The target is ADP-ribose pyrophosphatase from Candidatus Nanohaloarchaea. Its binding site spans several strands and the neighbouring helices and loops, and the starting design is a helical minibinder of 69 residues.

Target sequence: MAPEMIPSNCPYCGDELGRRMHEGVERLYCEGCERFIWRNPVPVSAVIVYRETDEVLLIKRGIEPGKGKWSLPAGFLEVEESARDAAARELEEETNLEIDTQNLDYVHDMNIERFTNQRLLANIYSAHYSSVEGDLEPGSDAEDAGFYRLEELRSSEQELRTNFVPALRRLEEIDLDVLSINS

Starting binder sequence: MKDNSFIVFIILLILLSGMSKEEAKEKAKRIFPDEIDEEIIDRAMKILDKFKSEEERQELLNELLSELI

The predicted pose of the binder on its target:
Amino acid sequence: MAPEMIPSNCPYCGDELGRRMHEGVERLYCEGCERFIWRNPVPVSAVIVYRETDEVLLIKRGIEPGKGKWSLPAGFLEVEESARDAAARELEEETNLEIDTQNLDYVHDMNIERFTNQRLLANIYSAHYSSVEGDLEPGSDAEDAGFYRLEELRSSEQELRTNFVPALRRLEEIDLDVLSINS
Amino acid sequence: MKDNSFIVFIILLILLSGMSKEEAKEKAKRIFPDEIDEEIIDRAMKILDKFKSEEERQELLNELLSELI
């Protein structure tokens, strides 16, 4: 099964793409434009806003992919944005919460794959709720937003994306095993 | 563990899979200054050691993160 994210045609002129060697790698090439068509992971930023001892801010997705499922405030970078600026913008757009970008703590980045063979470079930030301003209100492509305890996520399967709960169960089982062995 | 330790724990697992213990500890303490001690670090490392391969570990982390974003 071929990935559906490989273009067949040049996005600029519409010509059918060929392939050409560049620095030892075969790459998509448009003869009409005389240019390579690069395939890069798509950059996204996500924000973990947490409060109390156990609550994490989630939004309910209003559009595909994942419509109706709860996830972190997140979105694609615009061409003129840093990952940090995108994190703050997406938080505000989806939840009405504002944060000074210097109060975002960088966690990590990693390549991930999701829905329909979409390859992302996820840039993950965190912030304690005390560092955000405004009243929580879902907006943009989010149809709802709220704070959830992670234990509740395990119990409320219908509202979460399909793989998160099984992965949490696996993690909790391993964690309990580690604790019981060493006590 | 404390209730908020679960999100802290997930972050630690991500950090420990991508960098040294000392780097992960330093970064985690910057993010969650009151939540990081040697006990939670050792616990996270033991969990990572339960996986038979780096491939299995990355699959779990990908499942957790891809479903959160």

All structures and binding effects described here are computed rather than measured. Each candidate is built on the best design so far, called the template, and compared with it. Mutations are always in the binder.

## Candidate 1

Q: Would discarding Asn4Leu/Glu67Gly mean missing a better binder?

A: Yes, it is predicted to bind better and becomes the template. Binder Glu67, in helix 4, lies against target Arg161, Asn163 and Phe164, whereas glycine only grazes that region. In helix 1, position 4 loses a faint contact with target Thr53. These reduced contacts do not explain the gain.

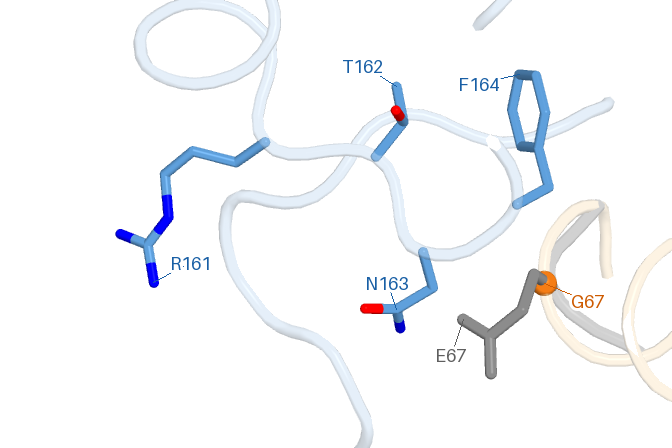
Glu67Gly beside target Arg161, Asn163 and Phe164, with the old side chain gray, the new residue orange and target residues blue. In every panel, a dashed line is a polar contact in that particular model; the description keeps to bonds found in a majority of the models.

## Candidate 2

Q: Does Phe32Pro/Gln58Met favour binding or disfavour it?

A: It strongly disfavours predicted binding. In the template, loop residue Phe32 rests on target Tyr50, and Gln58 in helix 4 brushes target Met110. The candidate cannot be placed reliably. Proline may remove useful aromatic packing or distort the loop, but neither mutation is tested alone.

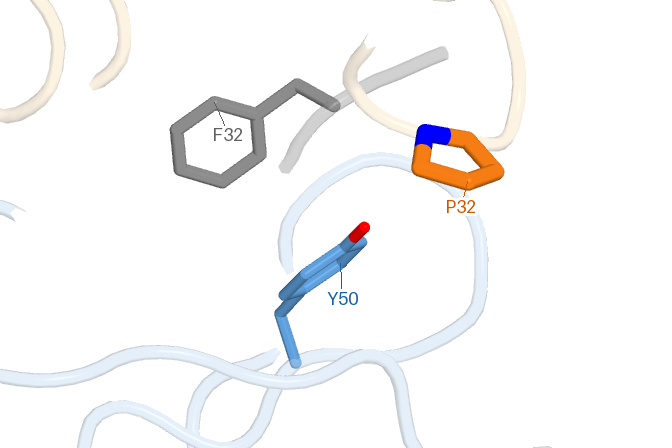
Phe32Pro near target Tyr50, with the candidate laid onto the template's pose.

## Candidate 3

Q: Does the Leu13Ile variant bind more tightly than the template?

A: No, it is predicted to bind less tightly. Binder Leu13, in helix 1, has no stable contact, while isoleucine reaches target Val107. Contacts change elsewhere too, and binder Asn62 loses its hydrogen bond to the backbone of target Glu113. Isoleucine branches close to the backbone, which may suit this helix less well.

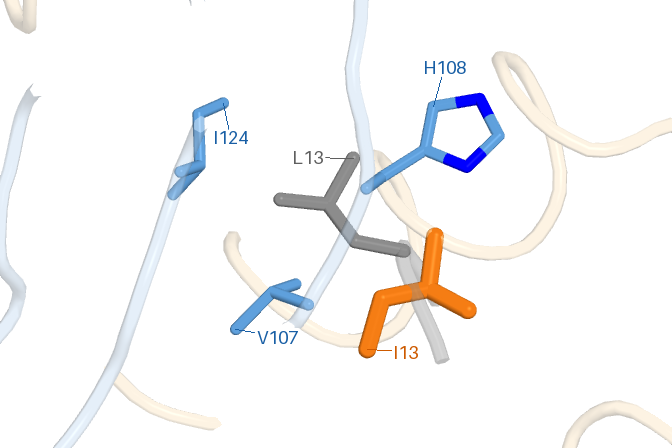
Leu13Ile with target Val107, His108 and Ile124.

## Candidate 4

Q: Would dropping Gln58Lys/Leu61Trp mean losing a better binder?

A: No, predicted binding declines. In helix 4, tryptophan presses on target Met110, which leucine only skims, while lysine loses glutamine's light touch on the same residue. Binder Leu60 and Leu64 separate from target Arg170 and Leu168, respectively, so the large ring may be unsettling its neighbours.

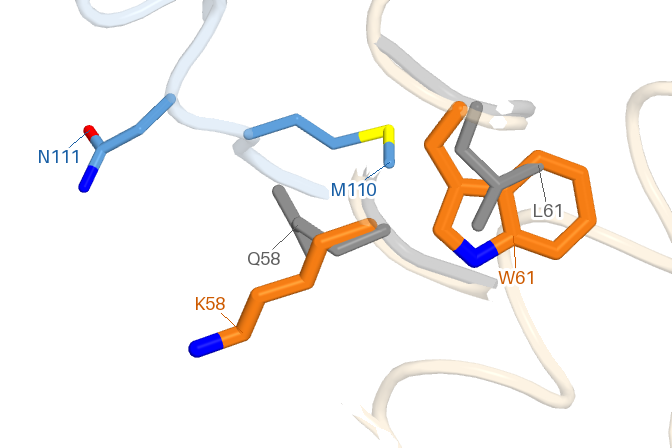
Gln58Lys/Leu61Trp with target Met110 and Asn111.

## Candidate 5

Q: Does Asp3Arg/Leu65Gln help binding or hinder it?

A: It hinders modelled binding. Near the binder's N-terminus, Arg3 turns a faint contact with target Glu151 into a salt bridge, but approaches the like charge of target Arg154. In helix 4, Gln65 loses leucine's contact with target Ile124, and the pose shifts. Charge repulsion or a polar group on a hydrophobic surface could outweigh the new bridge.

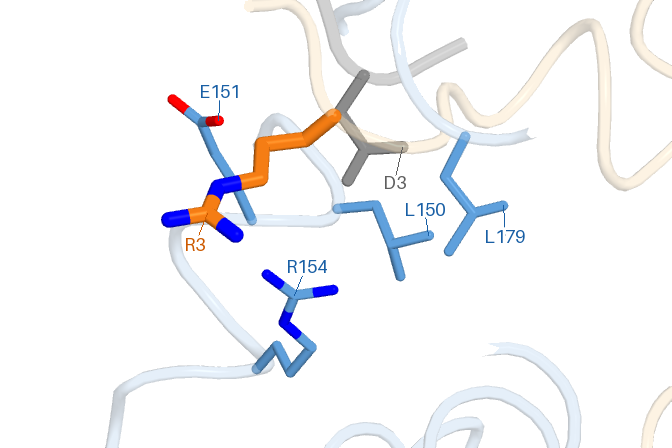
Asp3Arg with target Leu150, Glu151, Arg154 and Leu179.

## Candidate 6

Q: Does Asp3Asn/Lys27Arg hold the target more tightly than the template does?

A: Yes, it is predicted to bind more tightly and becomes the template. Position 3 gives up marginal contacts with target Asp54 and Glu151. In helix 2, position 27 trades packing against target Tyr106 and Val107 for a hydrogen bond to the Tyr106 backbone. That bond may help, as may removing a negative charge near acidic residues.

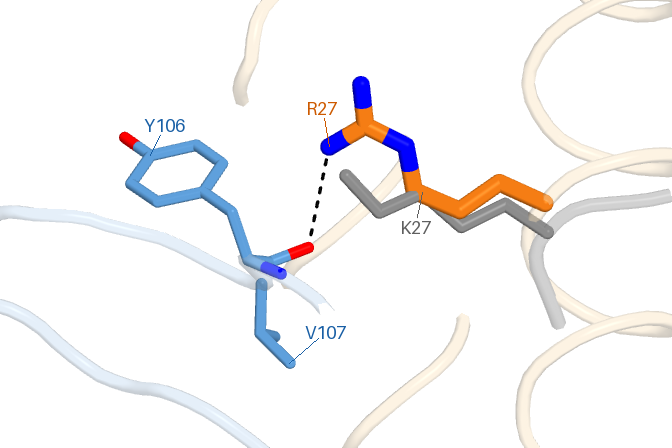
Lys27Arg with target Tyr106 and Val107.

## Candidate 7

Q: Would setting aside Glu35Tyr/Ser66Phe mean overlooking a better binder?

A: No, predicted binding falls sharply. The binder's loop residue Glu35 sits against target Tyr50, which tyrosine only grazes. In helix 4, position 66 moves from target Ile112 to Asn163. One or both rings may be too bulky for their surroundings.

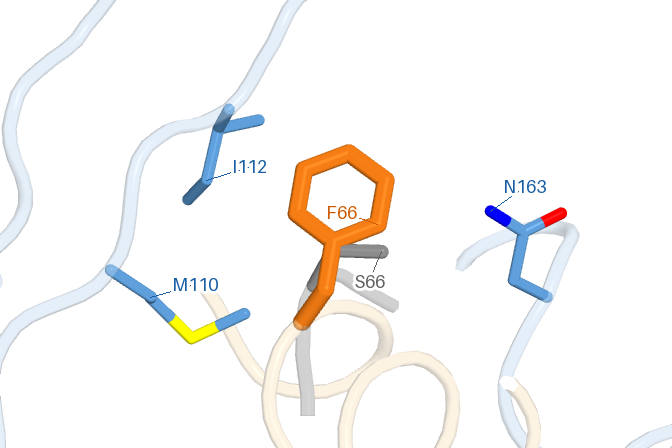
Ser66Phe with target Met110, Ile112 and Asn163.

## Candidate 8

Q: Is Arg30Tyr/Lys50Leu favourable or unfavourable for binding?

A: It is predicted to be very unfavourable. Binder Arg30 in helix 2 and Lys50 in helix 3 form salt bridges with target Asp105 and Asp177, respectively. The neutral replacements offer only packing, against target Asp105 and Ile174. Lost charge pairing is a plausible cause, although each mutation's share is unknown.

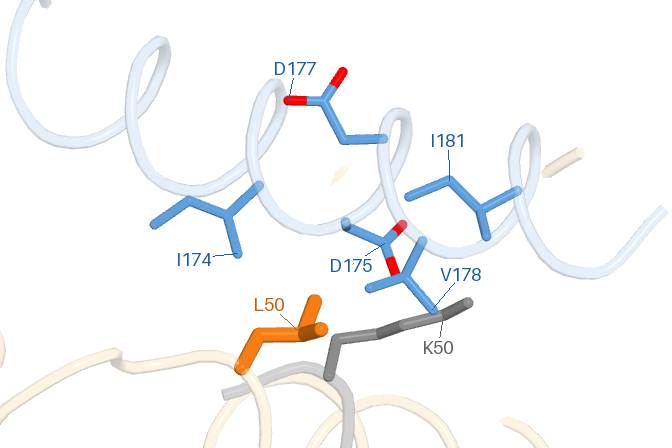
Lys50Leu with target Ile174, Asp177 and Val178.

## Candidate 9

Q: Does Arg43Lys/Ile69Val bind more tightly than the template?

A: No, far less tightly in the prediction, with no dependable pose. In the template, Arg43 in helix 3 pairs with target Asp175 and touches Leu179. The binder's terminal Ile69 contacts target Ala46, Ile112 and Ile124. Both mutations preserve chemical character but shorten the side chain, suggesting that reach or shape matters at one or both positions.

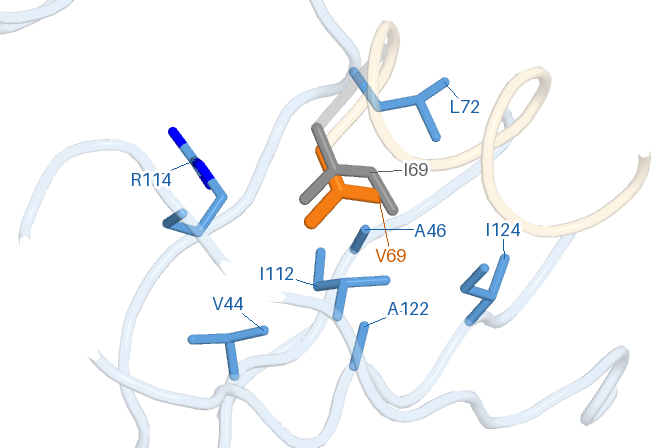
Ile69Val with target Ala46, Ile112, Arg114 and Ile124.

## Candidate 10

Q: Would leaving out Ser5Lys/Ile14Met mean missing a better binder?

A: Yes, predicted binding improves, and both helix 1 mutations join the template. Where serine simply touches target Asp54, lysine adds a backbone hydrogen bond to it and salt bridges to target Glu151 and Glu172. Methionine reaches target Val107, whereas isoleucine has no steady partner. The pose shifts, bringing binder Lys2 and Asn3 against target Glu52. Both charge pairing and hydrophobic reach may contribute.

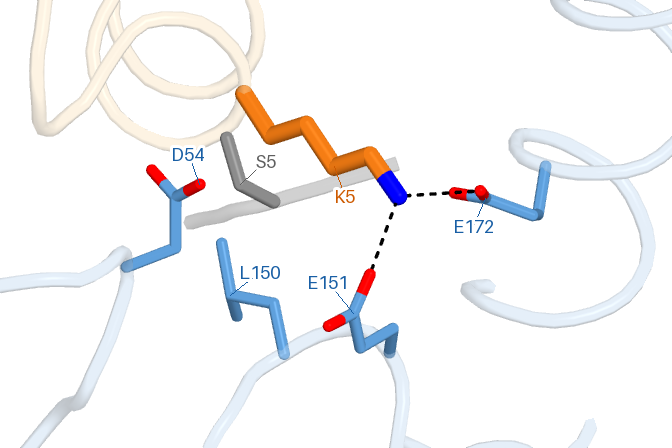
Ser5Lys with target Asp54, Glu151 and Glu172.

## Candidate 11

Q: Does Leu61Ala favour binding or disfavour it?

A: It heavily disfavours computed binding. Alanine in helix 4 still touches target Met110, but the pose shifts and binder Lys2 and Asn3 lose target Glu52. Leucine's bulk may set how the whole binder sits.

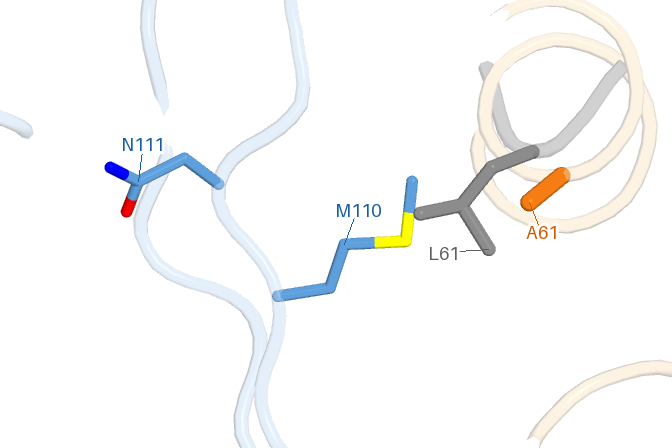
Leu61Ala with target Met110 and Asn111.

## Candidate 12

Q: Is Ile10Val/Leu61Phe a tighter binder than the template?

A: No, it is predicted to be much weaker. In helix 1, valine retains little of isoleucine's packing against target Val107, and binder Met14 loses that partner too. Phenylalanine, like leucine, contacts target Met110. Thinner packing or an awkward ring could be responsible.

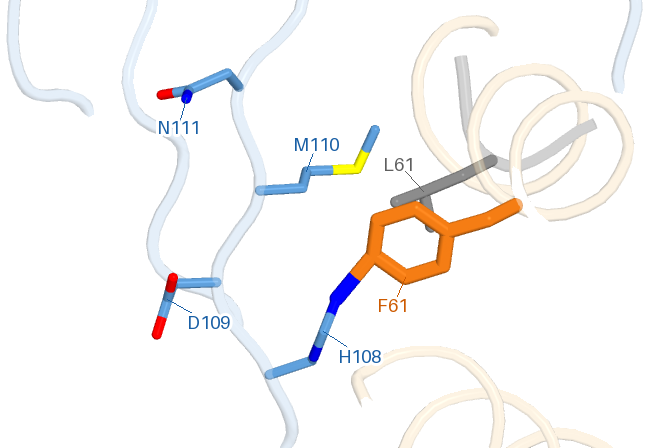
Leu61Phe with target His108, Asp109, Met110 and Asn111.

## Candidate 13

Q: Would passing over Leu68Glu/Ile69Glu cost us a better binder?

A: No, predicted binding drops steeply, and no reliable pose emerges. The template's Leu68 nestles against target Leu72 and Phe164, and its Ile69 against target Val44, Ala46 and Ala74. Burying two negative side chains among these hydrophobic residues is probably costly.

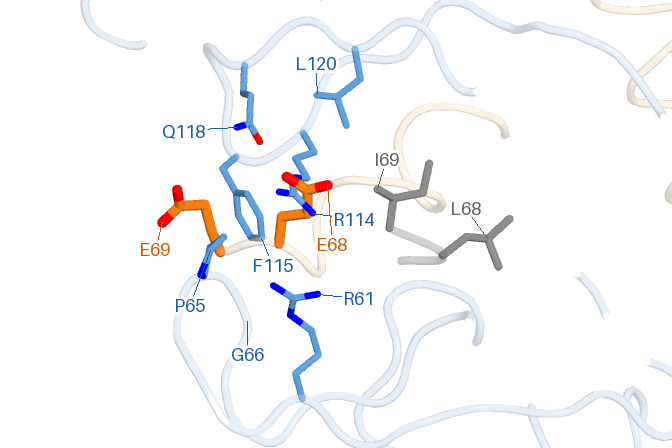
Leu68Glu/Ile69Glu laid onto the template's pose, near target Arg61, Arg114 and Phe115.

## Candidate 14

Q: Does Ile10Val/Arg43Ala work for binding or against it?

A: Strongly against it, according to the prediction. Position 10 loses steady contact with target Val107. Alanine at 43 touches target Val178 but cannot replace arginine's salt bridge to target Asp175. Either loss may matter, since neither mutation is isolated.

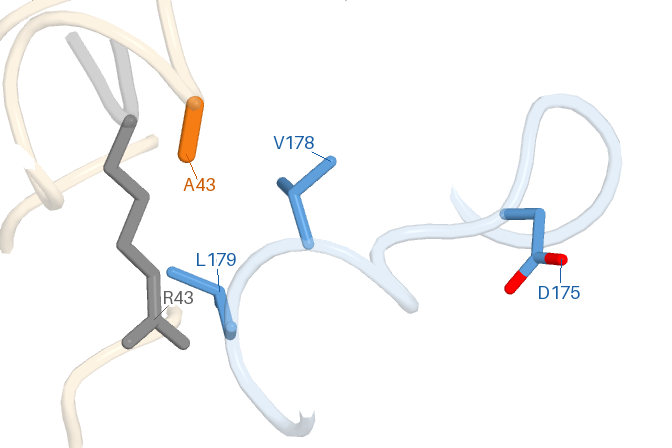
Arg43Ala with target Asp175, Val178 and Leu179.

## Candidate 15

Q: Does the Lys5Leu variant bind more tightly than the template?

A: No, its predicted binding is far weaker, and its placement is uncertain. Leucine cannot reproduce lysine's salt bridges to target Glu151 and Glu172. This single mutation suggests that the acidic patch prefers a positive partner to a hydrophobic one.

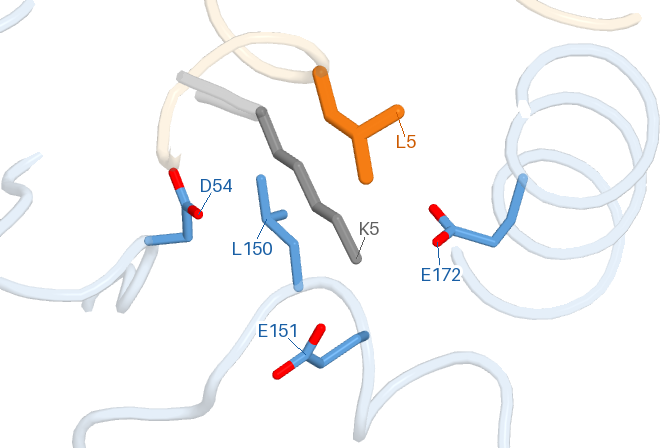
Lys5Leu laid onto the template's pose, near target Asp54, Glu151 and Glu172.

## Candidate 16

Q: Would dropping Phe6Leu mean missing a better binder?

A: Yes, it is predicted to bind better and becomes the template. In helix 1, leucine keeps phenylalanine's contacts with target Tyr50, Asp54, Val56 and Leu150 but releases Ile48. Binder Ile10 moves from target Val107 onto Ile48, and binder Lys2 gains a backbone hydrogen bond to target Thr53. The smaller side chain may let the helix settle more comfortably.

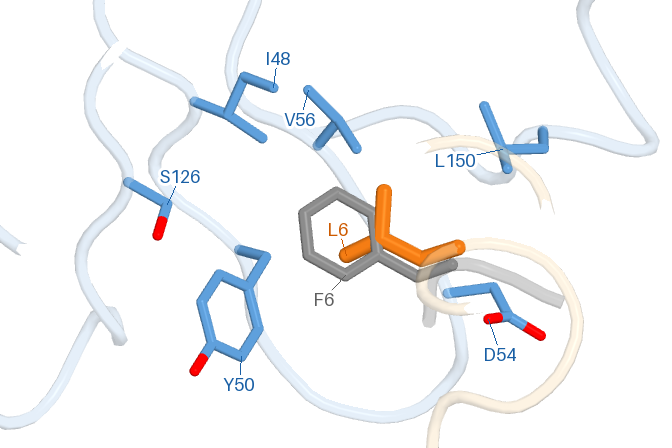
Phe6Leu with target Ile48, Tyr50, Asp54, Val56 and Leu150.

## What the target wants

The best design carries Asp3Asn/Asn4Leu/Ser5Lys/Phe6Leu/Ile14Met/Lys27Arg/Glu67Gly. It is predicted to bind far better than the start, with a confidently modelled interface.

Final binder sequence: MKNLKLIVFIILLMLLSGMSKEEAKERAKRIFPDEIDEEIIDRAMKILDKFKSEEERQELLNELLSGLI

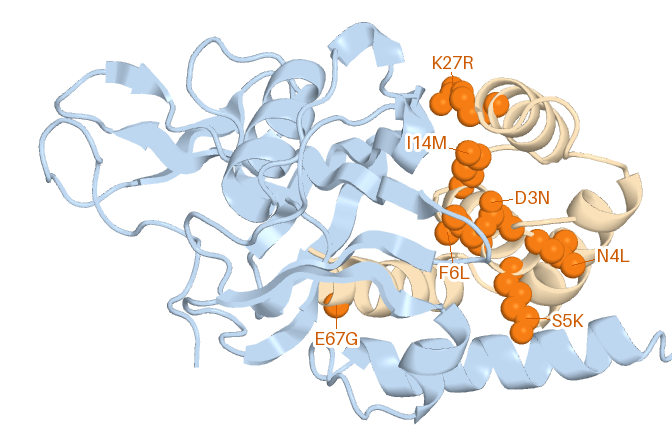
The final complex, with the target pale blue, the binder pale orange and side chains that differ from the start as orange spheres.

The predictions favour a hydrophobic interface built on binder helices 1 and 4. Binder Leu6, Ile10 and Met14 cover the target's strands around Ile48, Val56 and Val107. Binder Leu61 and Leu65 meet target Met110 and Ile112, while binder Leu64 and Leu68 meet target Phe164, and the terminal Ile69 reaches target Ala46.

Around this core, the predictions favour positive side chains facing acidic ones, most clearly binder Lys5 at target Glu151. Evidence for keeping binder Arg27, Arg30, Arg43 and Lys50, along with neutral Asn3 and small Gly67, comes only from paired mutations.

The clearest changes to avoid are shrinking binder Leu61 to alanine and replacing Lys5 with leucine. Paired mutations also caution against aromatic rings at binder positions 35, 61 and 66, proline at 32, shorter side chains at 10, 43 and 69, and polar or charged ones at 65, 68 and 69.